# A minibinder on a bacterial pathogenicity locus protein

The surface that this minibinder covered on its target, a bacterial pathogenicity locus protein, was built from helices and their adjoining loops. It included a pair of tryptophans flanked by lysines, a patch around a cysteine, and the start of a helix bearing serine, isoleucine and aspartate.

Target sequence: MSKPVKHPLTIIPGVGKSIAQDLIHIGIHQVSDLSDKNPEELYQISNKYAGVIQDRCLLYVFRCAVYFAQTTQPQPELLKWWNWKD

Starting binder, 93 residues: SKAAIRRRNRAIIRAMLEELLDKGAHDAVVEAARMLGLRTEVDYGQPKEGESDEARKASMLEMFEGMANTDSPSIMNMLLRILRLAKEVAAAQ

Predicted structure:
Amino acid sequence: MSKPVKHPLTIIPGVGKSIAQDLIHIGIHQVSDLSDKNPEELYQISNKYAGVIQDRCLLYVFRCAVYFAQTTQPQPELLKWWNWKD
Amino acid sequence: SKAAIRRRNRAIIRAMLEELLDKGAHDAVVEAARMLGLRTEVDYGQPKEGESDEARKASMLEMFEGMANTDSPSIMNMLLRILRLAKEVAAAQ
């Protein structure tokens, strides 16, 4: 049996296969694509694409993901997506 | 109330995880988490080089408590499922 192929976006803390596919659907194909994005806007676009208001934890993951993309030496506490809760 | 339910579930999560980790079931917790495939987390306390069991326990408790403190009933439920499965994985070893 072949091993699963990991998507490059899954290096982002809190982003597994499912969220990586969501990001691809809204035009994010690599980590650097996040560097100039507004995480609240990403969440709204993702909700629109999904046709439903998704769990708010997805917004927290998007906040963490944008920070990860913008930061060469990220602070370890800020890579914990649950710390981006309002 | 929602707040009371969340507090109760957080207490249950901490107690179950602490019991498992006091028995050395760190890897069983990690394996259970991998088997269930949480949407929003891909690493649940993989061992780090030189990390003591006590440091690993503290890190895993902080992580599970942090996730349980969100306003997400689905995350809370999945953490409970992980811990129930981890008990089964640990018992099979």

Nothing here was measured; all structures and binding effects were computational predictions.

At the start, the binder's helix 3 set Arg39 against target Ser18, Ile19 and Asp22, and Thr40 against target Val61 and Trp81. Helix 4 laid Met63 and Met67 on the target's Trp81–Trp82 pair. Each design was compared with the baseline, meaning the best design so far, and all changes were in the binder.

## The tryptophan pair and its surroundings

Binding to the target under G66W was predicted to be severely impaired. Gly66, in the binder's helix 4, had only grazed target Trp82, and with tryptophan there the binder could not be placed reliably. The helix probably ran too close to the target to accommodate an indole ring.

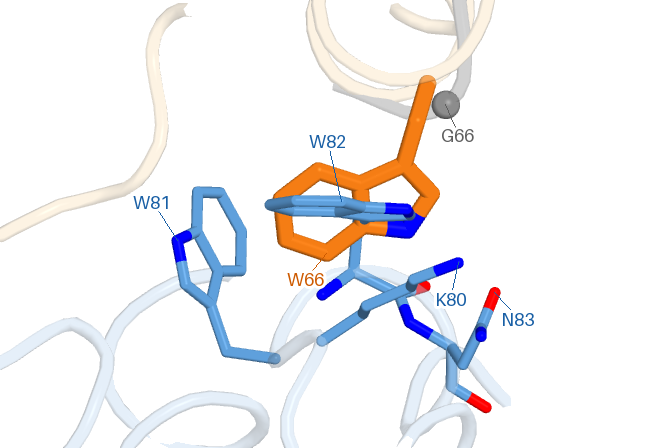
G66W laid onto the earlier pose, with the old residue gray, the new side chain orange, and target Lys80, Trp81, Trp82 and Asn83 blue. Only one of the repeated predictions is pictured each time, with dashes for its possible hydrogen bonds; the description keeps to bonds found in a majority of the models.

Under E62Q, N69E and S74A, predicted binding was far worse. In the baseline, binder Glu62 had formed a salt bridge with target Lys80, Asn69 had brushed target Lys85, and Ser74 had hydrogen-bonded to target Asp55. The variant gave no trustworthy arrangement. Losing a charge and a hydroxyl could both have mattered, but the three changes could not be separated.

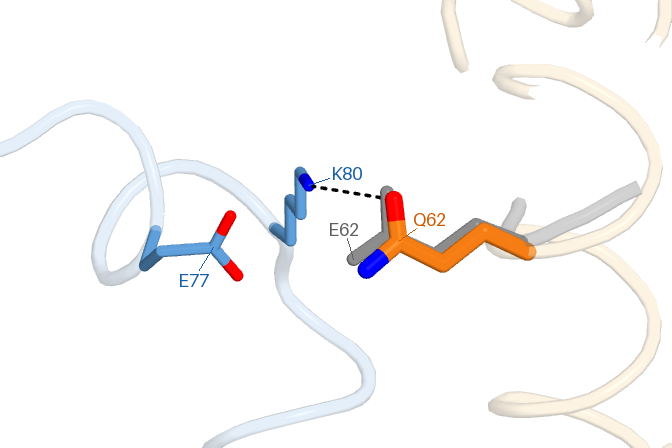
E62Q beside target Glu77 and Lys80.

Carrying T40I, V42E and M67Q, the design was expected to be a much weaker binder than the baseline. Thr40 had rested on target Val61 and Trp81, Val42 had skimmed target Val15 and Gly16, and Met67 had covered both tryptophans. No dependable complex emerged. Added bulk, a new charge or a polar amide against the rings might each have been responsible.

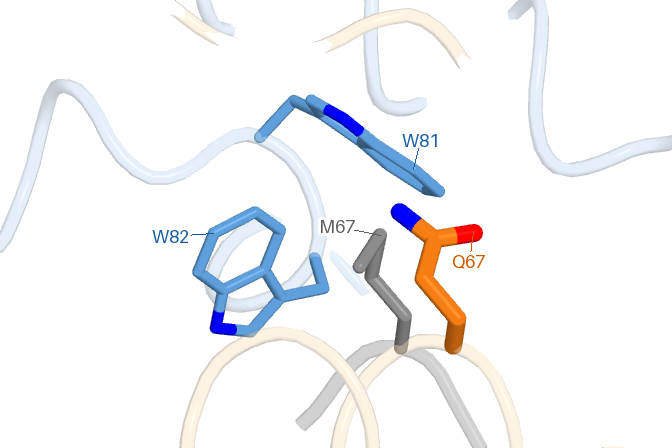
M67Q laid onto the earlier pose, with target Trp81 and Trp82.

Once T40A was made, the binder was predicted to grip the target far more tightly than the baseline did. Threonine's contact with target Val61 and its backbone hydrogen bond to Trp81 disappeared, and alanine sat against target Cys57 and Trp81 as the binder shifted. Binder Glu41 reached target Cys57, Asp43 gained a hydrogen bond to the backbone of target Gly16, and Arg39 traded packing on target Ile19 for Asp22. Binder Glu62 also escaped the like charge of target Glu77. The smaller side chain apparently let helix 3 settle into a better position, and this design became the baseline.

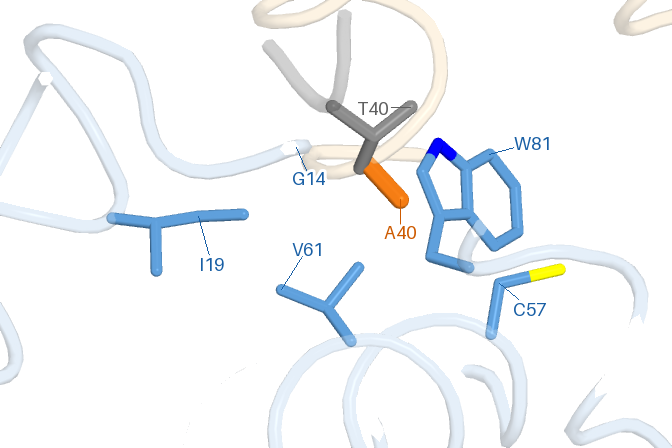
T40A among target Gly14, Ile19, Cys57, Val61 and Trp81.

The A40R variant's modelled engagement with the target faded sharply. Where alanine had fitted against target Cys57 and Trp81, arginine left the binder without a credible placement. A long, charged side chain was presumably too much for this snug, largely nonpolar spot, so alanine stayed.

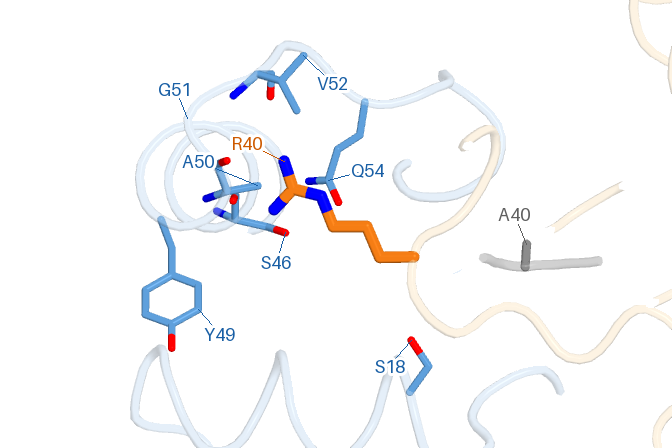
A40R laid onto the earlier pose, near target Ser18, Ser46, Tyr49 and Gln54.

What G66V did, basically, was greatly reduce predicted binding. In the shifted baseline, Gly66 had made a backbone hydrogen bond to target Lys85; valine lost it and leaned on target Trp82. Elsewhere, binder Asp43 let go of target Ser18, Arg39 stopped packing against target Asp22, and Glu62 again approached target Glu77. As with tryptophan, bulk here seemed to disturb the seating of the whole binder.

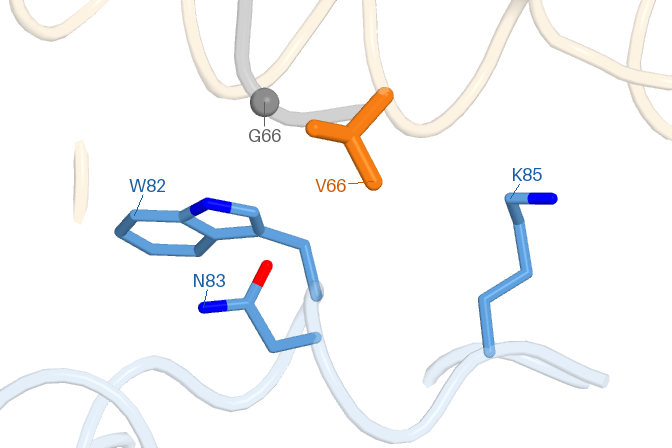
G66V with target Trp82, Asn83 and Lys85.

Binding under L61I was predicted to be preserved. Neither leucine nor isoleucine at this helix 4 position kept up any contact with the target, so moving the side chain's branch had little to act on. The change was not kept.

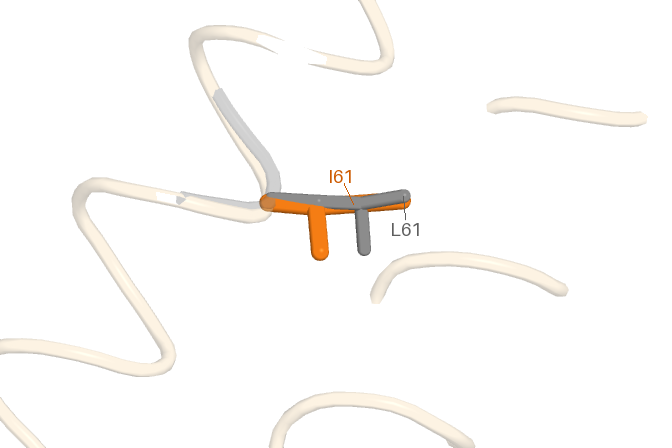
L61I, with no target residue near enough to draw.

## The salt bridges and the loop beside target Lys85

Under R39K, computed binding to the target was better. Arginine had hydrogen-bonded to target Ser18, including its backbone, and to Gln54. Lysine gave up Ser18 but kept the Gln54 bond, along with the packing and salt bridge at target Asp22, and also lay against target Ile19. Its slimmer tip may have delivered the same charge with a closer fit, outweighing the lost hydrogen bonds. Lys39 joined Ala40 in the baseline.

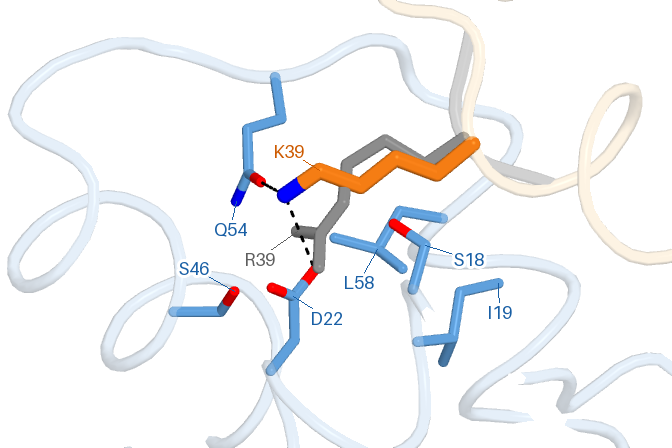
R39K among target Ser18, Ile19, Asp22 and Gln54.

Carrying E62Q, N69M and M78G, the binder was predicted to be far weaker than the baseline. Glu62 had lain against target Lys80 and Trp82 and paired with the lysine's charge, whereas glutamine managed only a hydrogen bond to Lys80. Position 69 lost its backbone hydrogen bond to target Lys85, and binder Met67 also came away from that lysine. In helix 5, glycine removed Met78's contact with target Cys57. With losses at all three sites, no single change could be blamed.

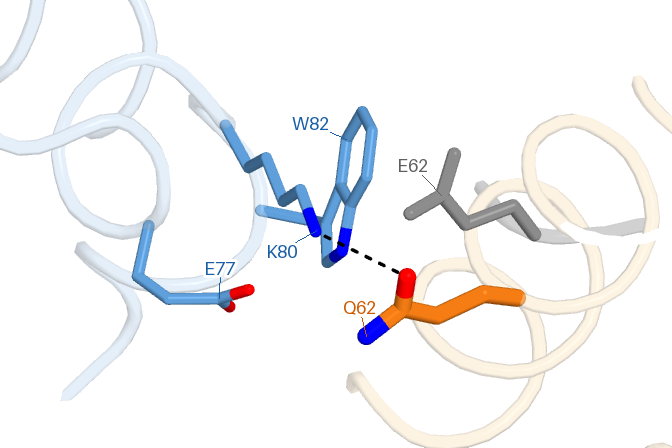
E62Q with target Glu77, Lys80 and Trp82.

Once R7K was made, the binder was expected to hold the target about as tightly as before. This helix 1 position kept its positive charge and had no lasting contact with the target in either form. The baseline stood.

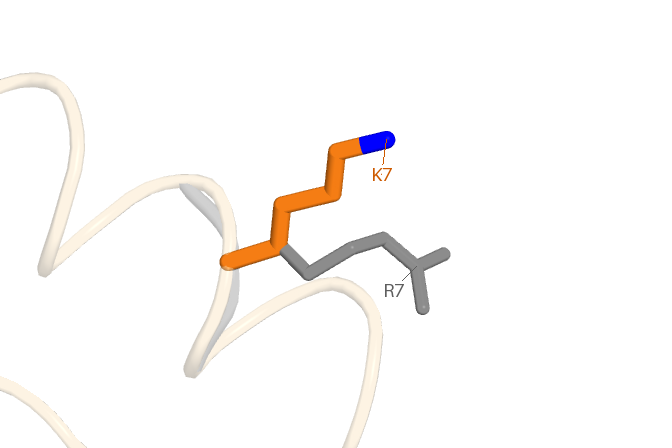
R7K, with no target residue within drawing range.

The N69D variant's predicted engagement remained steady. Aspartate made the same backbone hydrogen bond to target Lys85 as asparagine, and a negative charge near that lysine brought no evident benefit. Asparagine was retained.

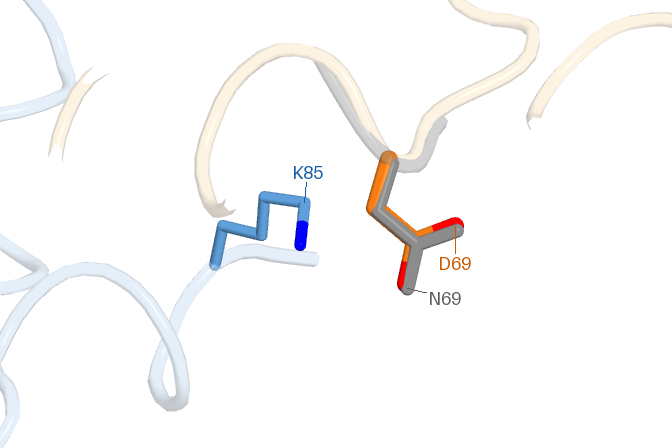
N69D beside target Lys85.

## Helix 3 and the edges of the interface

What R7K, E41F and Y44S did together was boost predicted binding. In helix 3, Phe41 rested on target Trp81 as glutamate had, while Ser44 replaced tyrosine's packing against target Trp82 with a hydrogen bond to Trp81. A phenyl ring plausibly suited the indole better than a carboxylate did, and serine offered a compact polar partner. Lys7 stayed clear of the target and had been neutral alone, so the gain probably came from one or both helix 3 changes. All three were carried forward.

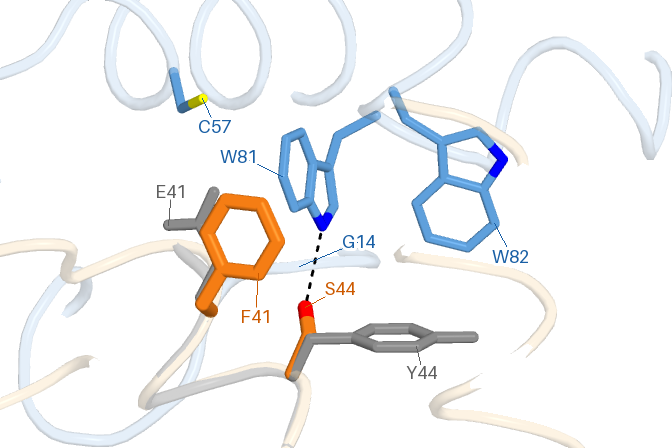
Y44S and E41F with target Gly14, Cys57, Trp81 and Trp82.

Modelled binding under K7R, V30I and N69D was essentially preserved. Positions 7 and 30, in helices 1 and 2, made no persistent contact with the target before or after, and Asp69 maintained the backbone bond to target Lys85. None of these changes was adopted.

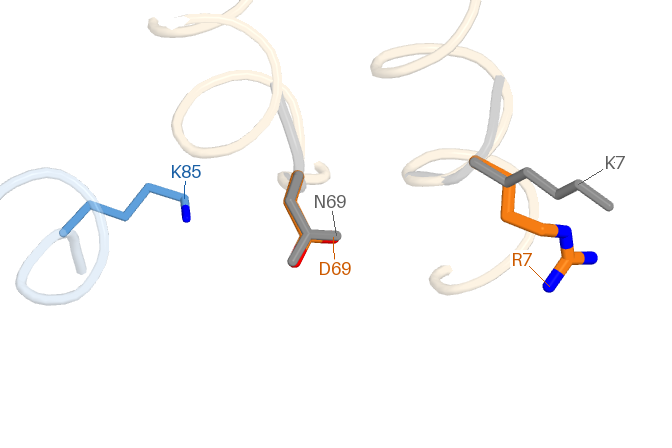
N69D and K7R, with target Lys85.

Under N69W, predicted binding was about the same, and the baseline stayed. Even tryptophan kept the backbone hydrogen bond to target Lys85, suggesting that this loop position had room to spare and worked mainly through its main chain.

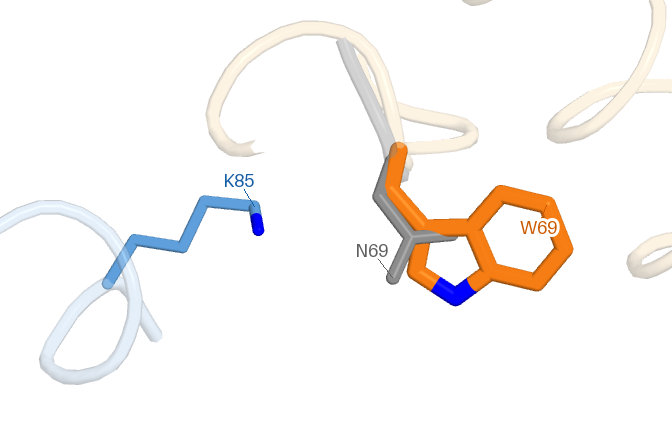
N69W beside target Lys85.

Carrying K39R, D43E and M63Q, the design was computed to be a weaker binder than the baseline. Arg39 recovered its hydrogen bonds to target Ser18 but lost contact with Ile19. Binder Asp43 had nestled against target Gly16, Ser18 and Ile19 and bonded to their backbone, a natural role for a carboxylate at the start of a helix, where amide groups lie exposed. The longer glutamate held Gly16 and Ile19 but missed Ser18. Gln63 still touched both target tryptophans, though with a more polar side chain than methionine. The earlier comparison at position 39 suggested that arginine explained some of the loss; the other shares were unresolved.

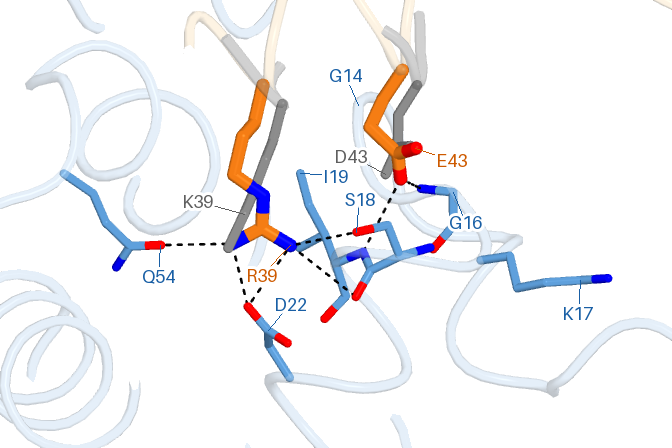
D43E and K39R with target Gly16, Ser18, Ile19, Asp22 and Gln54.

Once E49F was made, the predicted grip roughly matched the baseline's. Glutamate in this binder loop had no stable partner on the target, while phenylalanine reached target Ser2, Lys3 and Pro4. The contacts did not explain why this extra packing gave no advantage, and the change was dropped.

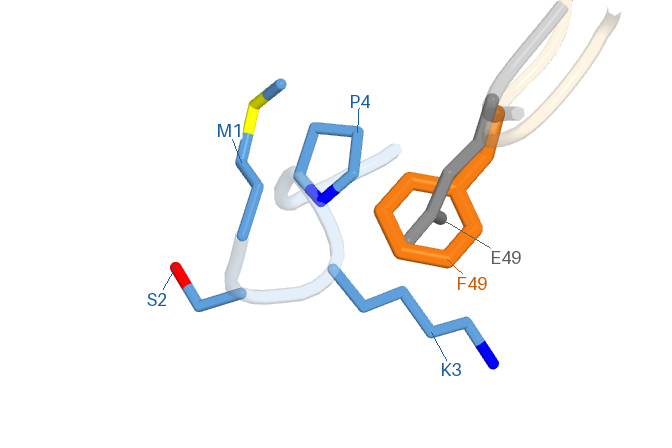
E49F with target Met1, Ser2, Lys3 and Pro4.

## Helix 4 and the loop before helix 3

With E62M, G66D and M67S, modelled engagement with the target fell steeply. Binder Glu62 had supplied the salt bridge to target Lys80, Gly66 the backbone bond to target Lys85, and Met67 broad packing across target Tyr60, Trp81, Trp82 and Lys85. The variant could not be positioned with any certainty. Crowding at position 66 would fit the valine and tryptophan results, though the lost charge at 62 and the shortened side chain at 67 may also have contributed.

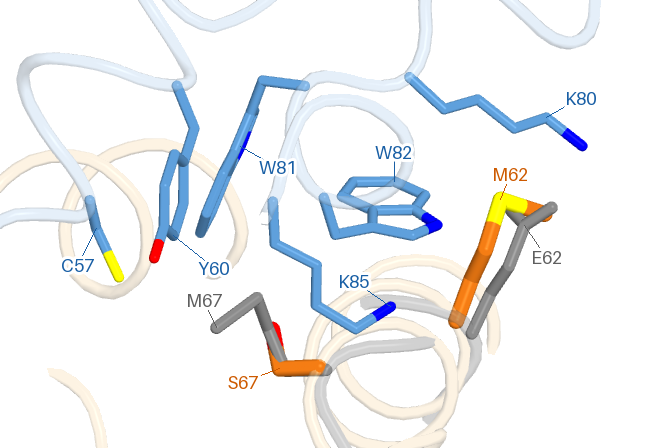
M67S and E62M laid onto the earlier pose, with target Tyr60, Lys80, Trp81, Trp82 and Lys85.

What L38T did, basically, was leave predicted binding as it was. Threonine lay against target Asp55 just as leucine had, and binder Met67 picked up a contact with target Cys57 to no clear effect. This loop position seemed to accept either side chain, and leucine remained.

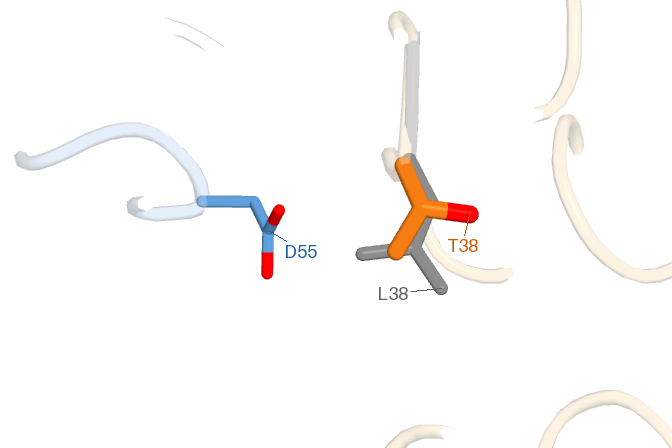
L38T beside target Asp55.

## The interface as a whole

The best design carried R7K, R39K, T40A, E41F and Y44S. Its interface was modelled with confidence, and it was predicted to bind far better than the starting design.

Final sequence: SKAAIRKRNRAIIRAMLEELLDKGAHDAVVEAARMLGLKAFVDSGQPKEGESDEARKASMLEMFEGMANTDSPSIMNMLLRILRLAKEVAAAQ

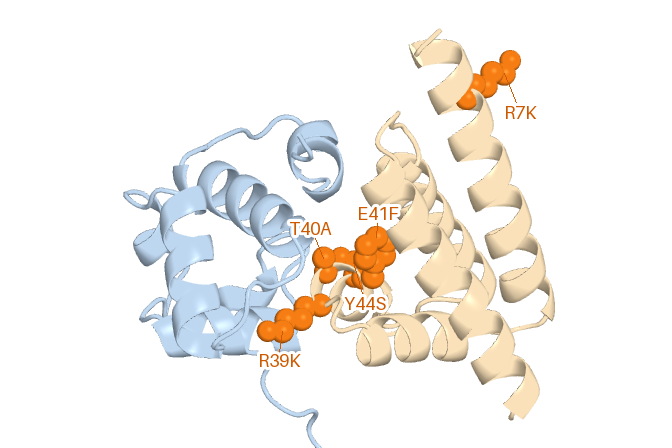
The whole final complex, with the target pale blue, the binder pale orange, and side chains that differ from the start as orange spheres.

On the binder's helix 3, the predictions favored a small alanine at 40 against target Cys57 and Trp81, and lysine over arginine at 39 beside target Ile19 and Asp22. The preferred design also had a short carboxylate at 43 for the backbone of target Gly16, Ser18 and Ile19, and it combined aromatic Phe41 with small, polar Ser44 at target Trp81. Those three positions were only ever changed alongside others.

On helix 4, the predictions favored glycine at 66. Grouped changes also supported, less directly, keeping glutamate at 62 for target Lys80, flexible nonpolar methionines at 63 and 67 over the tryptophans, and helix 5's Met78 on target Cys57. Binder positions 7, 38, 49, 61 and 69 tolerated the single changes tried. The clearest thing to avoid was bulk at 40 or 66, where the models favored residues small enough, it seemed, to let both helices lie close to the target.